The target is a glycine zipper family protein from Bacteroidota: MISENIQQMRNTEKAIISTMTLLSSLVTYWYAKAAEKDAAPLVMIGGFVGSLIGEAIAEKVNKINKNN

The starting nanobody, numbered sequentially along its chain, is: EVQLVESGGGLVQPGGSLRLSCTTSTSLSDVFPTGWYRQAPGKQRELVASINLVGVTIYADSMKGRFTISRDNARNTVFLEMNNLTTEDTAVYYCNALVRVSVDGLEGYWGQGTQVTVSS

Folding the sequences together gives this model.
């Protein structure tokens, strides 16, 4: 669903998703560094989780704008 | 499938400068955060800098003030400008893009790496 419609997303939704993906990937990077683990797979997992959180936030924001 | 192509690495003297480029096969407006990581021999891959769709940038503390990440949406390219290089900056530099292709799919993309060597 998300990947199928990324091209049609509004710039506001893309910005929210992109920022959440960045933040979450940073959290997993810091965890990997602190735990002395390979950061590459953890950054990918963090990015995946962050994109899901970002989509949820973007959907909520979109509903607010529609009601206004 | 997304492809990342790094370029701009090479041999440089201490105090020198390089600009790395990472060109993506898709529009950067559709690519989530893009960043640079590096891995020196015998060390783990570490964050250098990252930039997202709206231009928010993050730098590791050791790169503070010396490196600049930027993006050019017209060229689908992210740049890393490295100044005042030292031998400690010698590493393979990797471009990274975080892309989710489906709810069940976890997709991440890393470039092949470009060697940066700082030596007298």
């Amino acid at each position: 669903m998300i990947s199928e419609n990324i091209q049609q997303m509004r710039n506001t939704e893309k910005a929210i998703i992109s920022t959440m993906t960045l933040l979450s990937s940073l959290v997993t990077y810091w965890y990997a560094k602190a735990a002395e683990k390979d950061a590459a797979p953890l950054v990918m997992i963090g990015g995946f989780v962050g994109s899901l959180i970002g989509e949820a936030i973007a959907e909520k924001v979109n509903k607010i704008n529609k009601n206004n | 499938e997304v492809q990342l192509v790094e370029s701009g690495g090479g041999l440089v003297q201490p105090g020198g400068s390089l600009r790395l480029s990472c060109t993506t096969s898709t529009s950067l407006s559709d690519v989530f955060p893009t960043g640079w990581y590096r891995q020196a021999p015998g060390k783990q891959r570490e964050l250098v800098a990252s930039i997202n769709l709206v231009g928010v940038t993050i730098y590791a503390d050791s790169m503070k003030g010396r490196f600049t990440i930027s993006r050019d949406n017209a060229r689908n390219t992210v740049f890393l400008e490295m100044n005042n290089l030292t031998t400690e900056d010698t590493a393979v530099y990797y471009c990274n893009a975080l892309v989710r292709v489906s709810v069940d799919g976890l997709e991440g993309y890393w470039g092949q790496g470009t060697q940066v060597t700082v030596s007298s």

All structures and outcomes here are computed predictions, and none has been tested experimentally.

Is the target predicted to be bound less tightly after P33A? Yes, less tightly. The binder's P33, in CDR1, rests against target T21 and L22, and the mutant cannot be placed reliably. In this parent, the proline ring may supply useful nonpolar surface or loop stiffness.

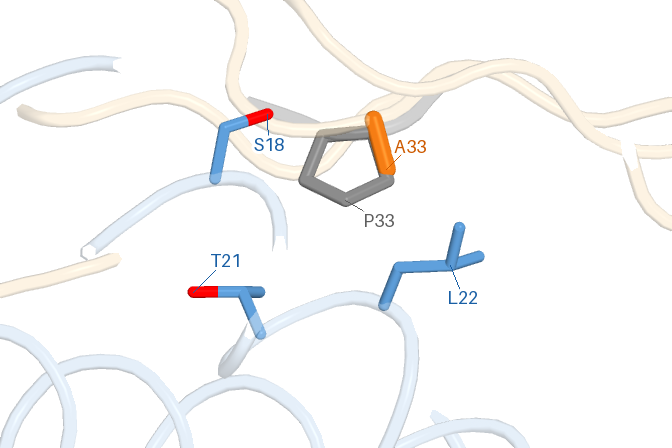
P33A overlaid on the parent's pose near target S18, T21 and L22, with the old side chain gray, the new one orange and target residues blue. The close-ups each come from a single predicted structure, whose polar contacts are dashed; the discussion ignores those that don't recur across predictions.

What is the predicted binding outcome of L53T/L106V? No meaningful shift, so the parent stays. In CDR2, threonine gives up leucine's contact with target K14 but adds a hydrogen bond to target S18. In CDR3, valine loses target I45 and only grazes F48. Gains and losses may cancel.

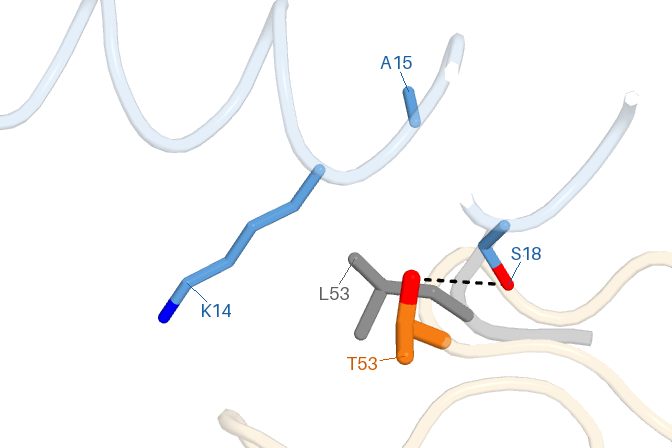
L53T beside target K14, A15 and S18.

I'm curious: does L53P/I58A leave the target bound more firmly in the model? No, less firmly, with no dependable pose. In the parent's CDR2, L53 makes a backbone hydrogen bond to target S18, and I58 covers target L22 and L26. Proline constrains the backbone and alanine removes hydrophobic surface, so either could be responsible.

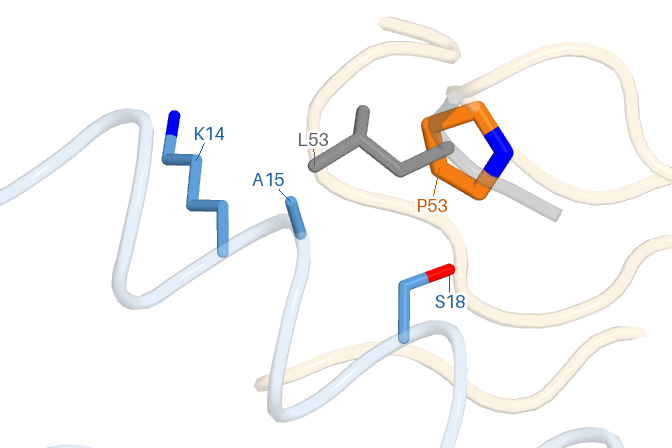
L53P beside target K14, A15 and S18.

Can you tell me if D30T/G108I compromises predicted binding? Yes, it does, and the mutant's placement is uncertain. The parent's D30, in CDR1, has no steady partner, while G108, in CDR3, just brushes target M44. Isoleucine might crowd that spot, but such sparse contacts explain little.

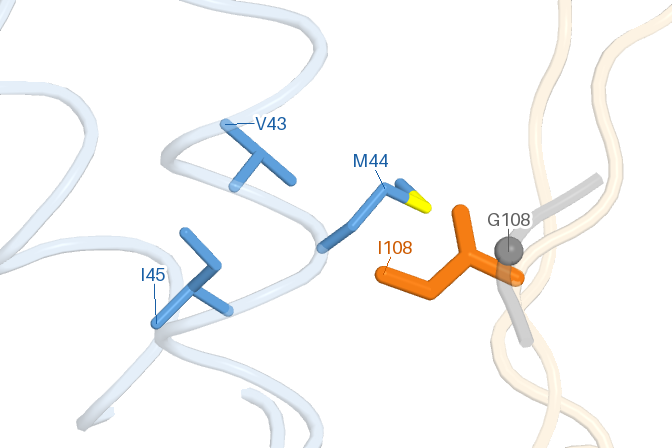
G108I overlaid on the parent's pose near target V43, M44 and I45.

Does L53I make this a better predicted binder? No, it is about the same and is not kept. Isoleucine preserves the contact with target K14 and the backbone hydrogen bond to S18, and also leans on S18, while some CDR3 contacts fade. A bond made through the backbone may explain why similar side chains are interchangeable here.

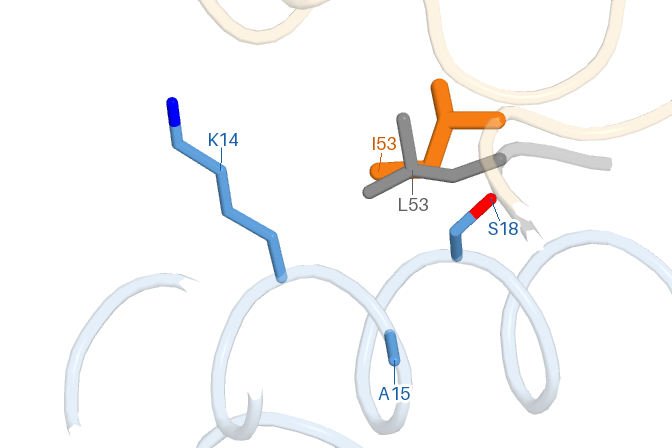
L53I beside target K14, A15 and S18.

Should we expect the target to be bound less tightly after L106A? No, more tightly, and this mutant becomes the parent. Leucine lies against target I45 and F48, whereas alanine keeps only F48. Lost contact does not explain a gain, though a small side chain may let CDR3 settle more comfortably against the helix.

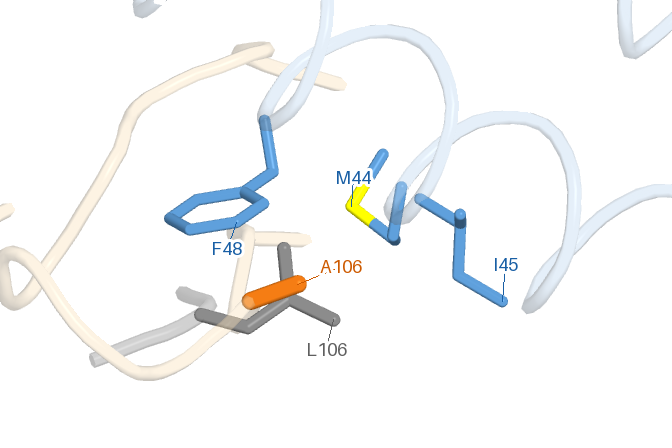
L106A beside target M44, I45 and F48.

What is the computed binding outcome of L28S? A large reduction, with no reliable pose. In the new parent, CDR1's L28 sits against S3 and I6 near the target's N-terminus. Small, polar serine probably cannot replace that hydrophobic contact.

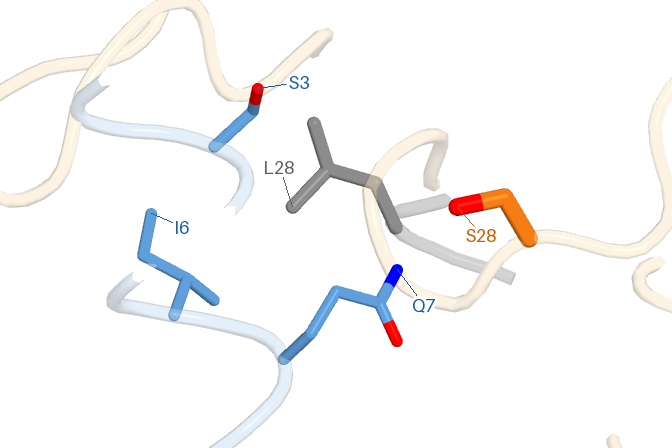
L28S overlaid on the parent's pose near target S3, I6 and Q7.

Is the target modelled as more firmly bound with V31F/R100S? No, far less firmly, and the pose is unresolved. CDR1's V31 nestles among target I6, K14 and I17. CDR3's R100 runs along target I2, F48 and L52 and forms a salt bridge with E55. Phenylalanine may be too bulky or serine too short; the pair cannot tell us which.

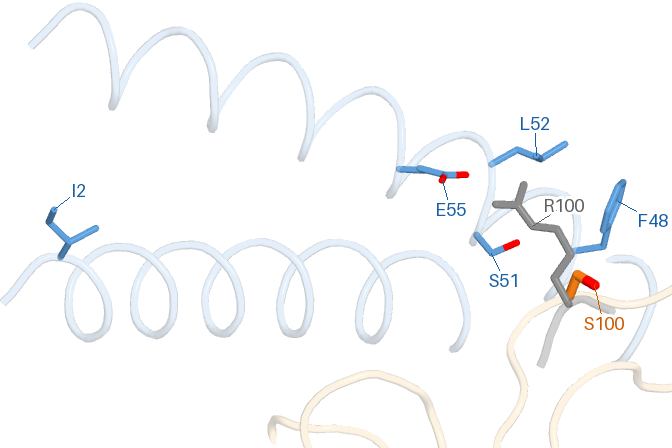
R100S beside target I2, F48, S51, L52 and E55.

Does L28R/S102T compromise binding in the prediction? Yes, severely, leaving no trustworthy pose. Arginine puts a charge where leucine meets target S3 and I6, while CDR3's S102 only skims target I2 and F48. Together with L28S, this suggests that position 28 prefers a hydrophobic residue, although S102T may contribute.

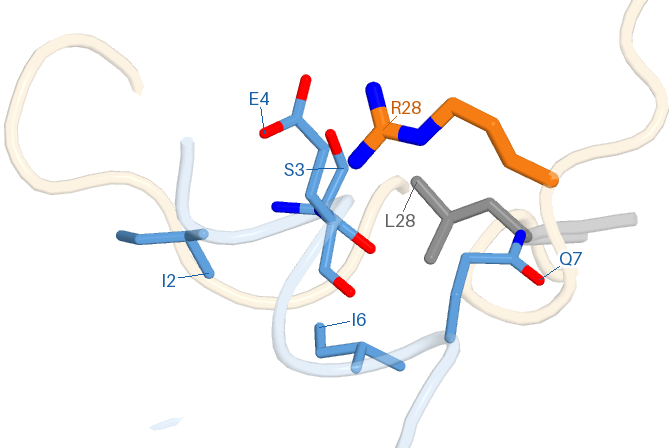
L28R overlaid on the parent's pose near target I2, S3, E4, I6 and Q7.

Does P33A make a better predicted binder now that L106A is present? No, a far worse one, again without a settled pose. Here the proline touches target S18 as well as T21 and L22, so this arrangement of CDR1 seems to depend on it.

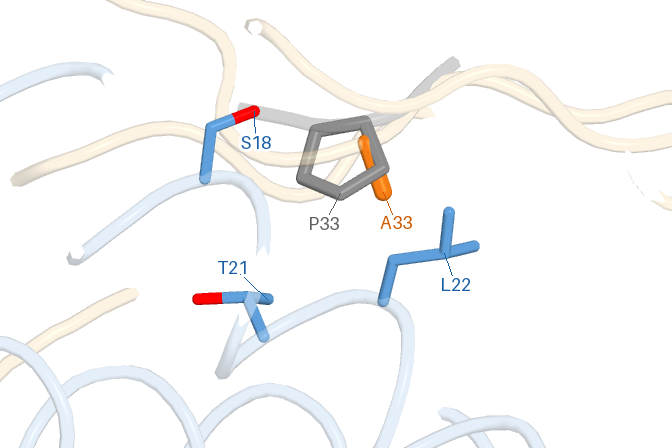
P33A overlaid on the parent's pose near target S18, T21 and L22.

Will the modelled grip on the target be looser after S27T/V103M? Yes, looser, and the placement is doubtful. CDR1's S27 hydrogen-bonds to target Q7, and CDR3's V103 touches target I2. Threonine retains a hydroxyl and methionine remains nonpolar, so shape may be the problem, at either site.

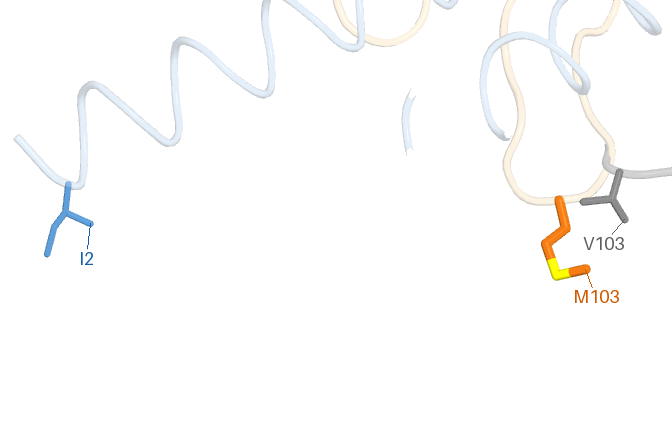
V103M beside target I2.

What binding outcome is predicted for L98K/R100K? A large reduction, with no credible pose. CDR3's L98 fits against target T21, V43 and M44, a mostly nonpolar patch where lysine's charge would probably be costly. Lysine at binder position 100 could still pair with target E55, but the substitutions are not separated here.

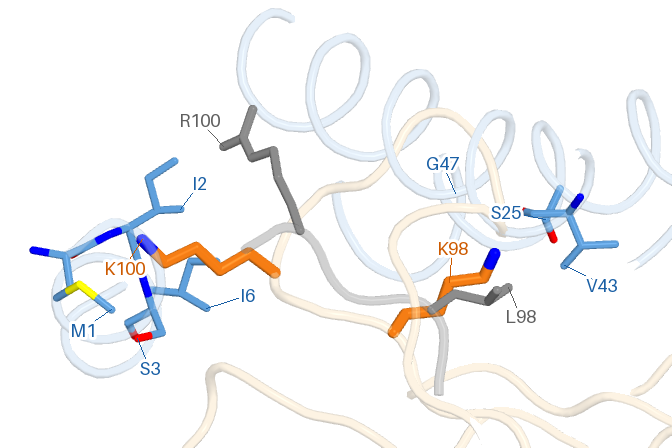
L98K/R100K overlaid on the parent's pose, with target residues including I2, S25, V43 and G47.

I wonder, does R100E/G105R leave the target more firmly bound in the model? No, less firmly. The binder loses its salt bridge to target E55 and its contacts with I2, F48 and L52, and neither new side chain finds a steady partner. Glutamate may be repelled by E55, though arginine replacing a CDR3 glycine that grazes target F48 could also hurt.

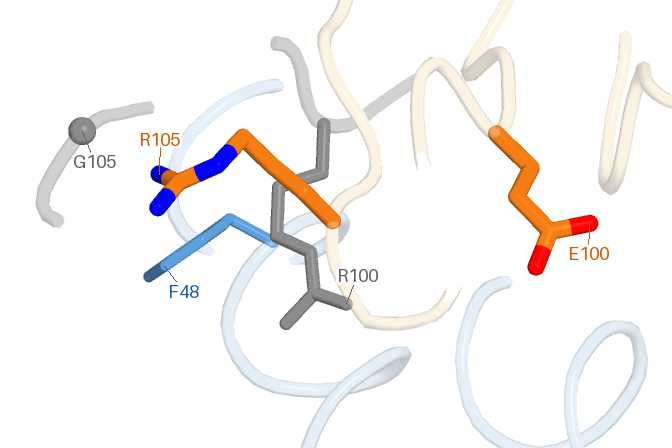
R100E/G105R near target F48, with the parent overlaid on the mutant's pose.

Can you tell me whether N52D/R100K compromises predicted binding? No, it is about unchanged, and the parent stays. CDR2's aspartate keeps target L22 but loses asparagine's contact with S18 and hydrogen bond to T19. Lysine retains the salt bridge to target E55 without arginine's nonpolar contacts. That tolerance points to L98K as the likelier cause of the earlier drop with L98K/R100K.

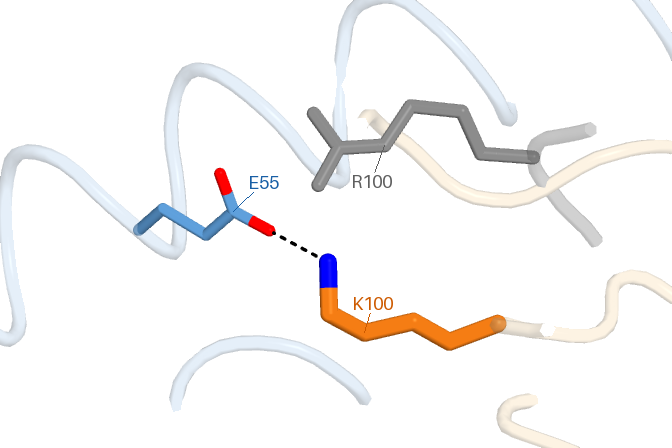
R100K near target E55, with the parent overlaid on the mutant's pose.

Is the binder expected to be better with S27T/G105V? No, far worse, and it has no convincing pose. Threonine may disturb serine's hydrogen bond to target Q7, while valine adds bulk beside target F48 and restricts a flexible backbone. Both positions have changed only in pairs, so the blame remains unassigned.

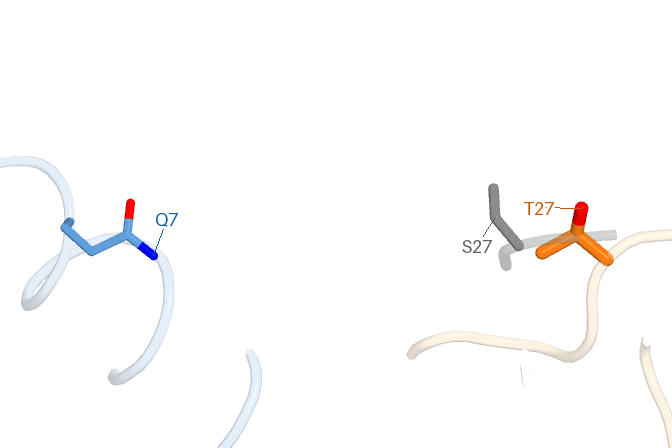
S27T beside target Q7.

Is the target predicted to be held less tightly after D104F? Yes, less tightly, with an uncertain pose. CDR3's D104 has no steady target contact, so lost contacts do not explain this. In this parent, exchanging a charge for an aromatic ring may unsettle the loop.

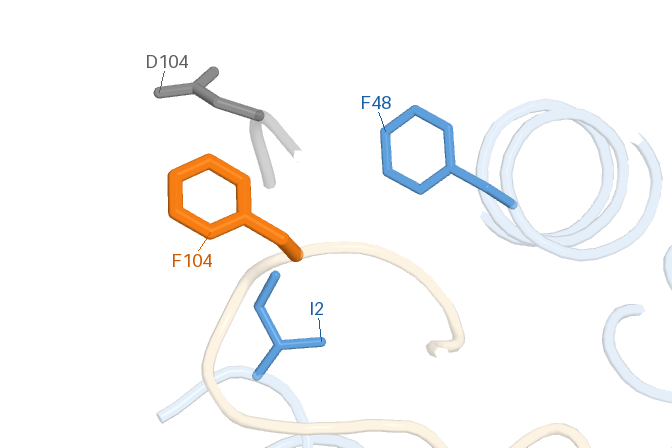
D104F overlaid on the parent's pose near target I2 and F48.

What is the modelled binding outcome of R100Y? No meaningful shift, so it is not carried forward. Tyrosine replaces the salt bridge to target E55 with a hydrogen bond and lies against target I17 instead of I2, F48 and L52. Reaching E55 with a hydrogen-bond donor appears to matter more than carrying a positive charge.

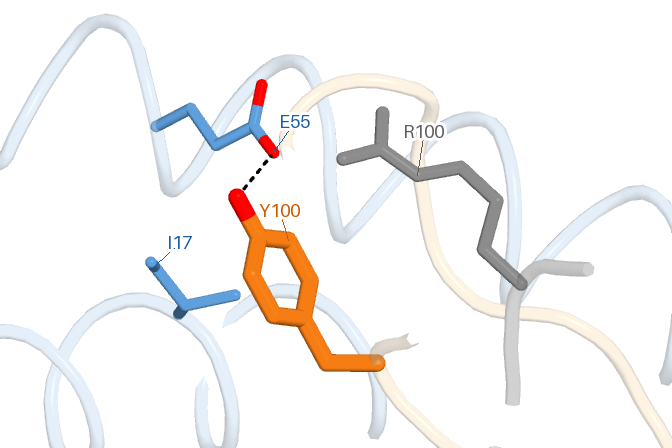
R100Y near target I17 and E55, with the parent overlaid on the mutant's pose.

Does F32L/V103K leave the target bound more firmly in the prediction? Yes, more firmly, and this mutant becomes the parent. In CDR1, phenylalanine touches target I6 and S51, whereas leucine settles along I17, S18 and T21. Position 103 moves from target I2 to E55. The binder's R100 also gains a salt bridge to target E13, and A106 a backbone hydrogen bond to target S51. The loops seem to reseat, but neither substitution can be credited alone.

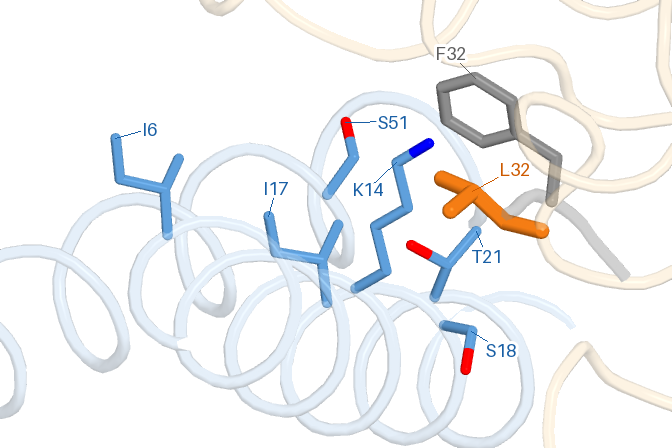
F32L among target I6, K14, I17, S18, T21 and S51.

Does P33A/D104F compromise predicted binding? It doesn't; it strengthens it, and both substitutions are kept. Alanine retains target L22 but loses T21, and phenylalanine, like the aspartate, only brushes target F48 and L52. Framework Q44 gains a hydrogen bond to the backbone of target K37. These contacts hardly explain the gain. Each substitution hurts alone in earlier parents, so context evidently matters; perhaps L32, now covering target T21, makes the proline dispensable.

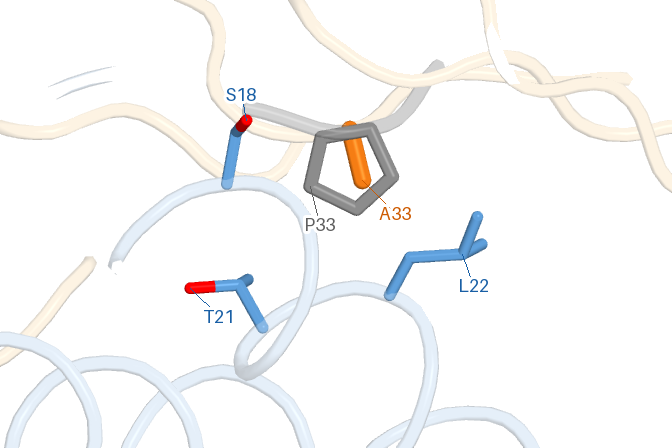
P33A beside target S18, T21 and L22.

Which design is best overall? It is F32L/P33A/V103K/D104F/L106A, predicted to bind far better than the start and modelled with a confident interface: EVQLVESGGGLVQPGGSLRLSCTTSTSLSDVLATGWYRQAPGKQRELVASINLVGVTIYADSMKGRFTISRDNARNTVFLEMNNLTTEDTAVYYCNALVRVSKFGAEGYWGQGTQVTVSS

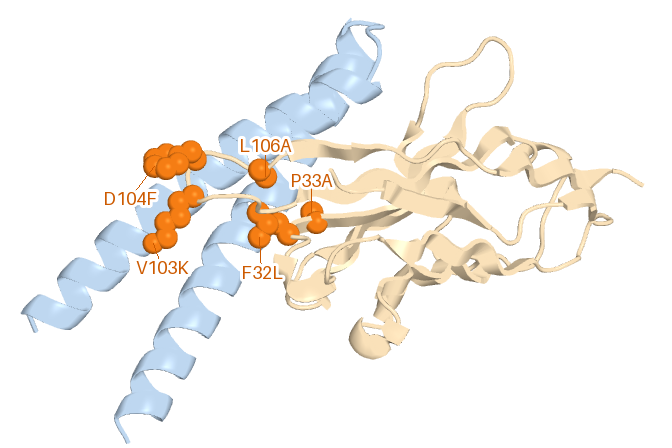
The final complex, with the target pale blue, the binder pale orange and side chains that differ from the start as orange spheres.

What, then, does this target want from a binder? The predictions favor nonpolar side chains along its helices: binder L32 against target I17, S18 and T21, A33 and V56 against L22, I58 against L26, and L98 against T21 and G47. The binder's framework, never varied here, adds Y37 and L47 at target Y29, W110 at A40, V43 and M44, and Q44 at the loop residues E36 and K37.

They also favor a long hydrogen-bond donor at binder position 100, facing target E55, with K103 nearby and a small residue at 106. Position 53 accepts leucine, isoleucine or threonine.

The models argue against polar or charged replacements for binder L28 and, less certainly because the evidence comes from pairs, against a charge at 98, a short or acidic residue at 100, and bulk at 31, 105 or 108. They favor A33 and F104 only together, in a parent already carrying L32 and K103, so a substitution rejected in one setting can merit another try once its neighbors change.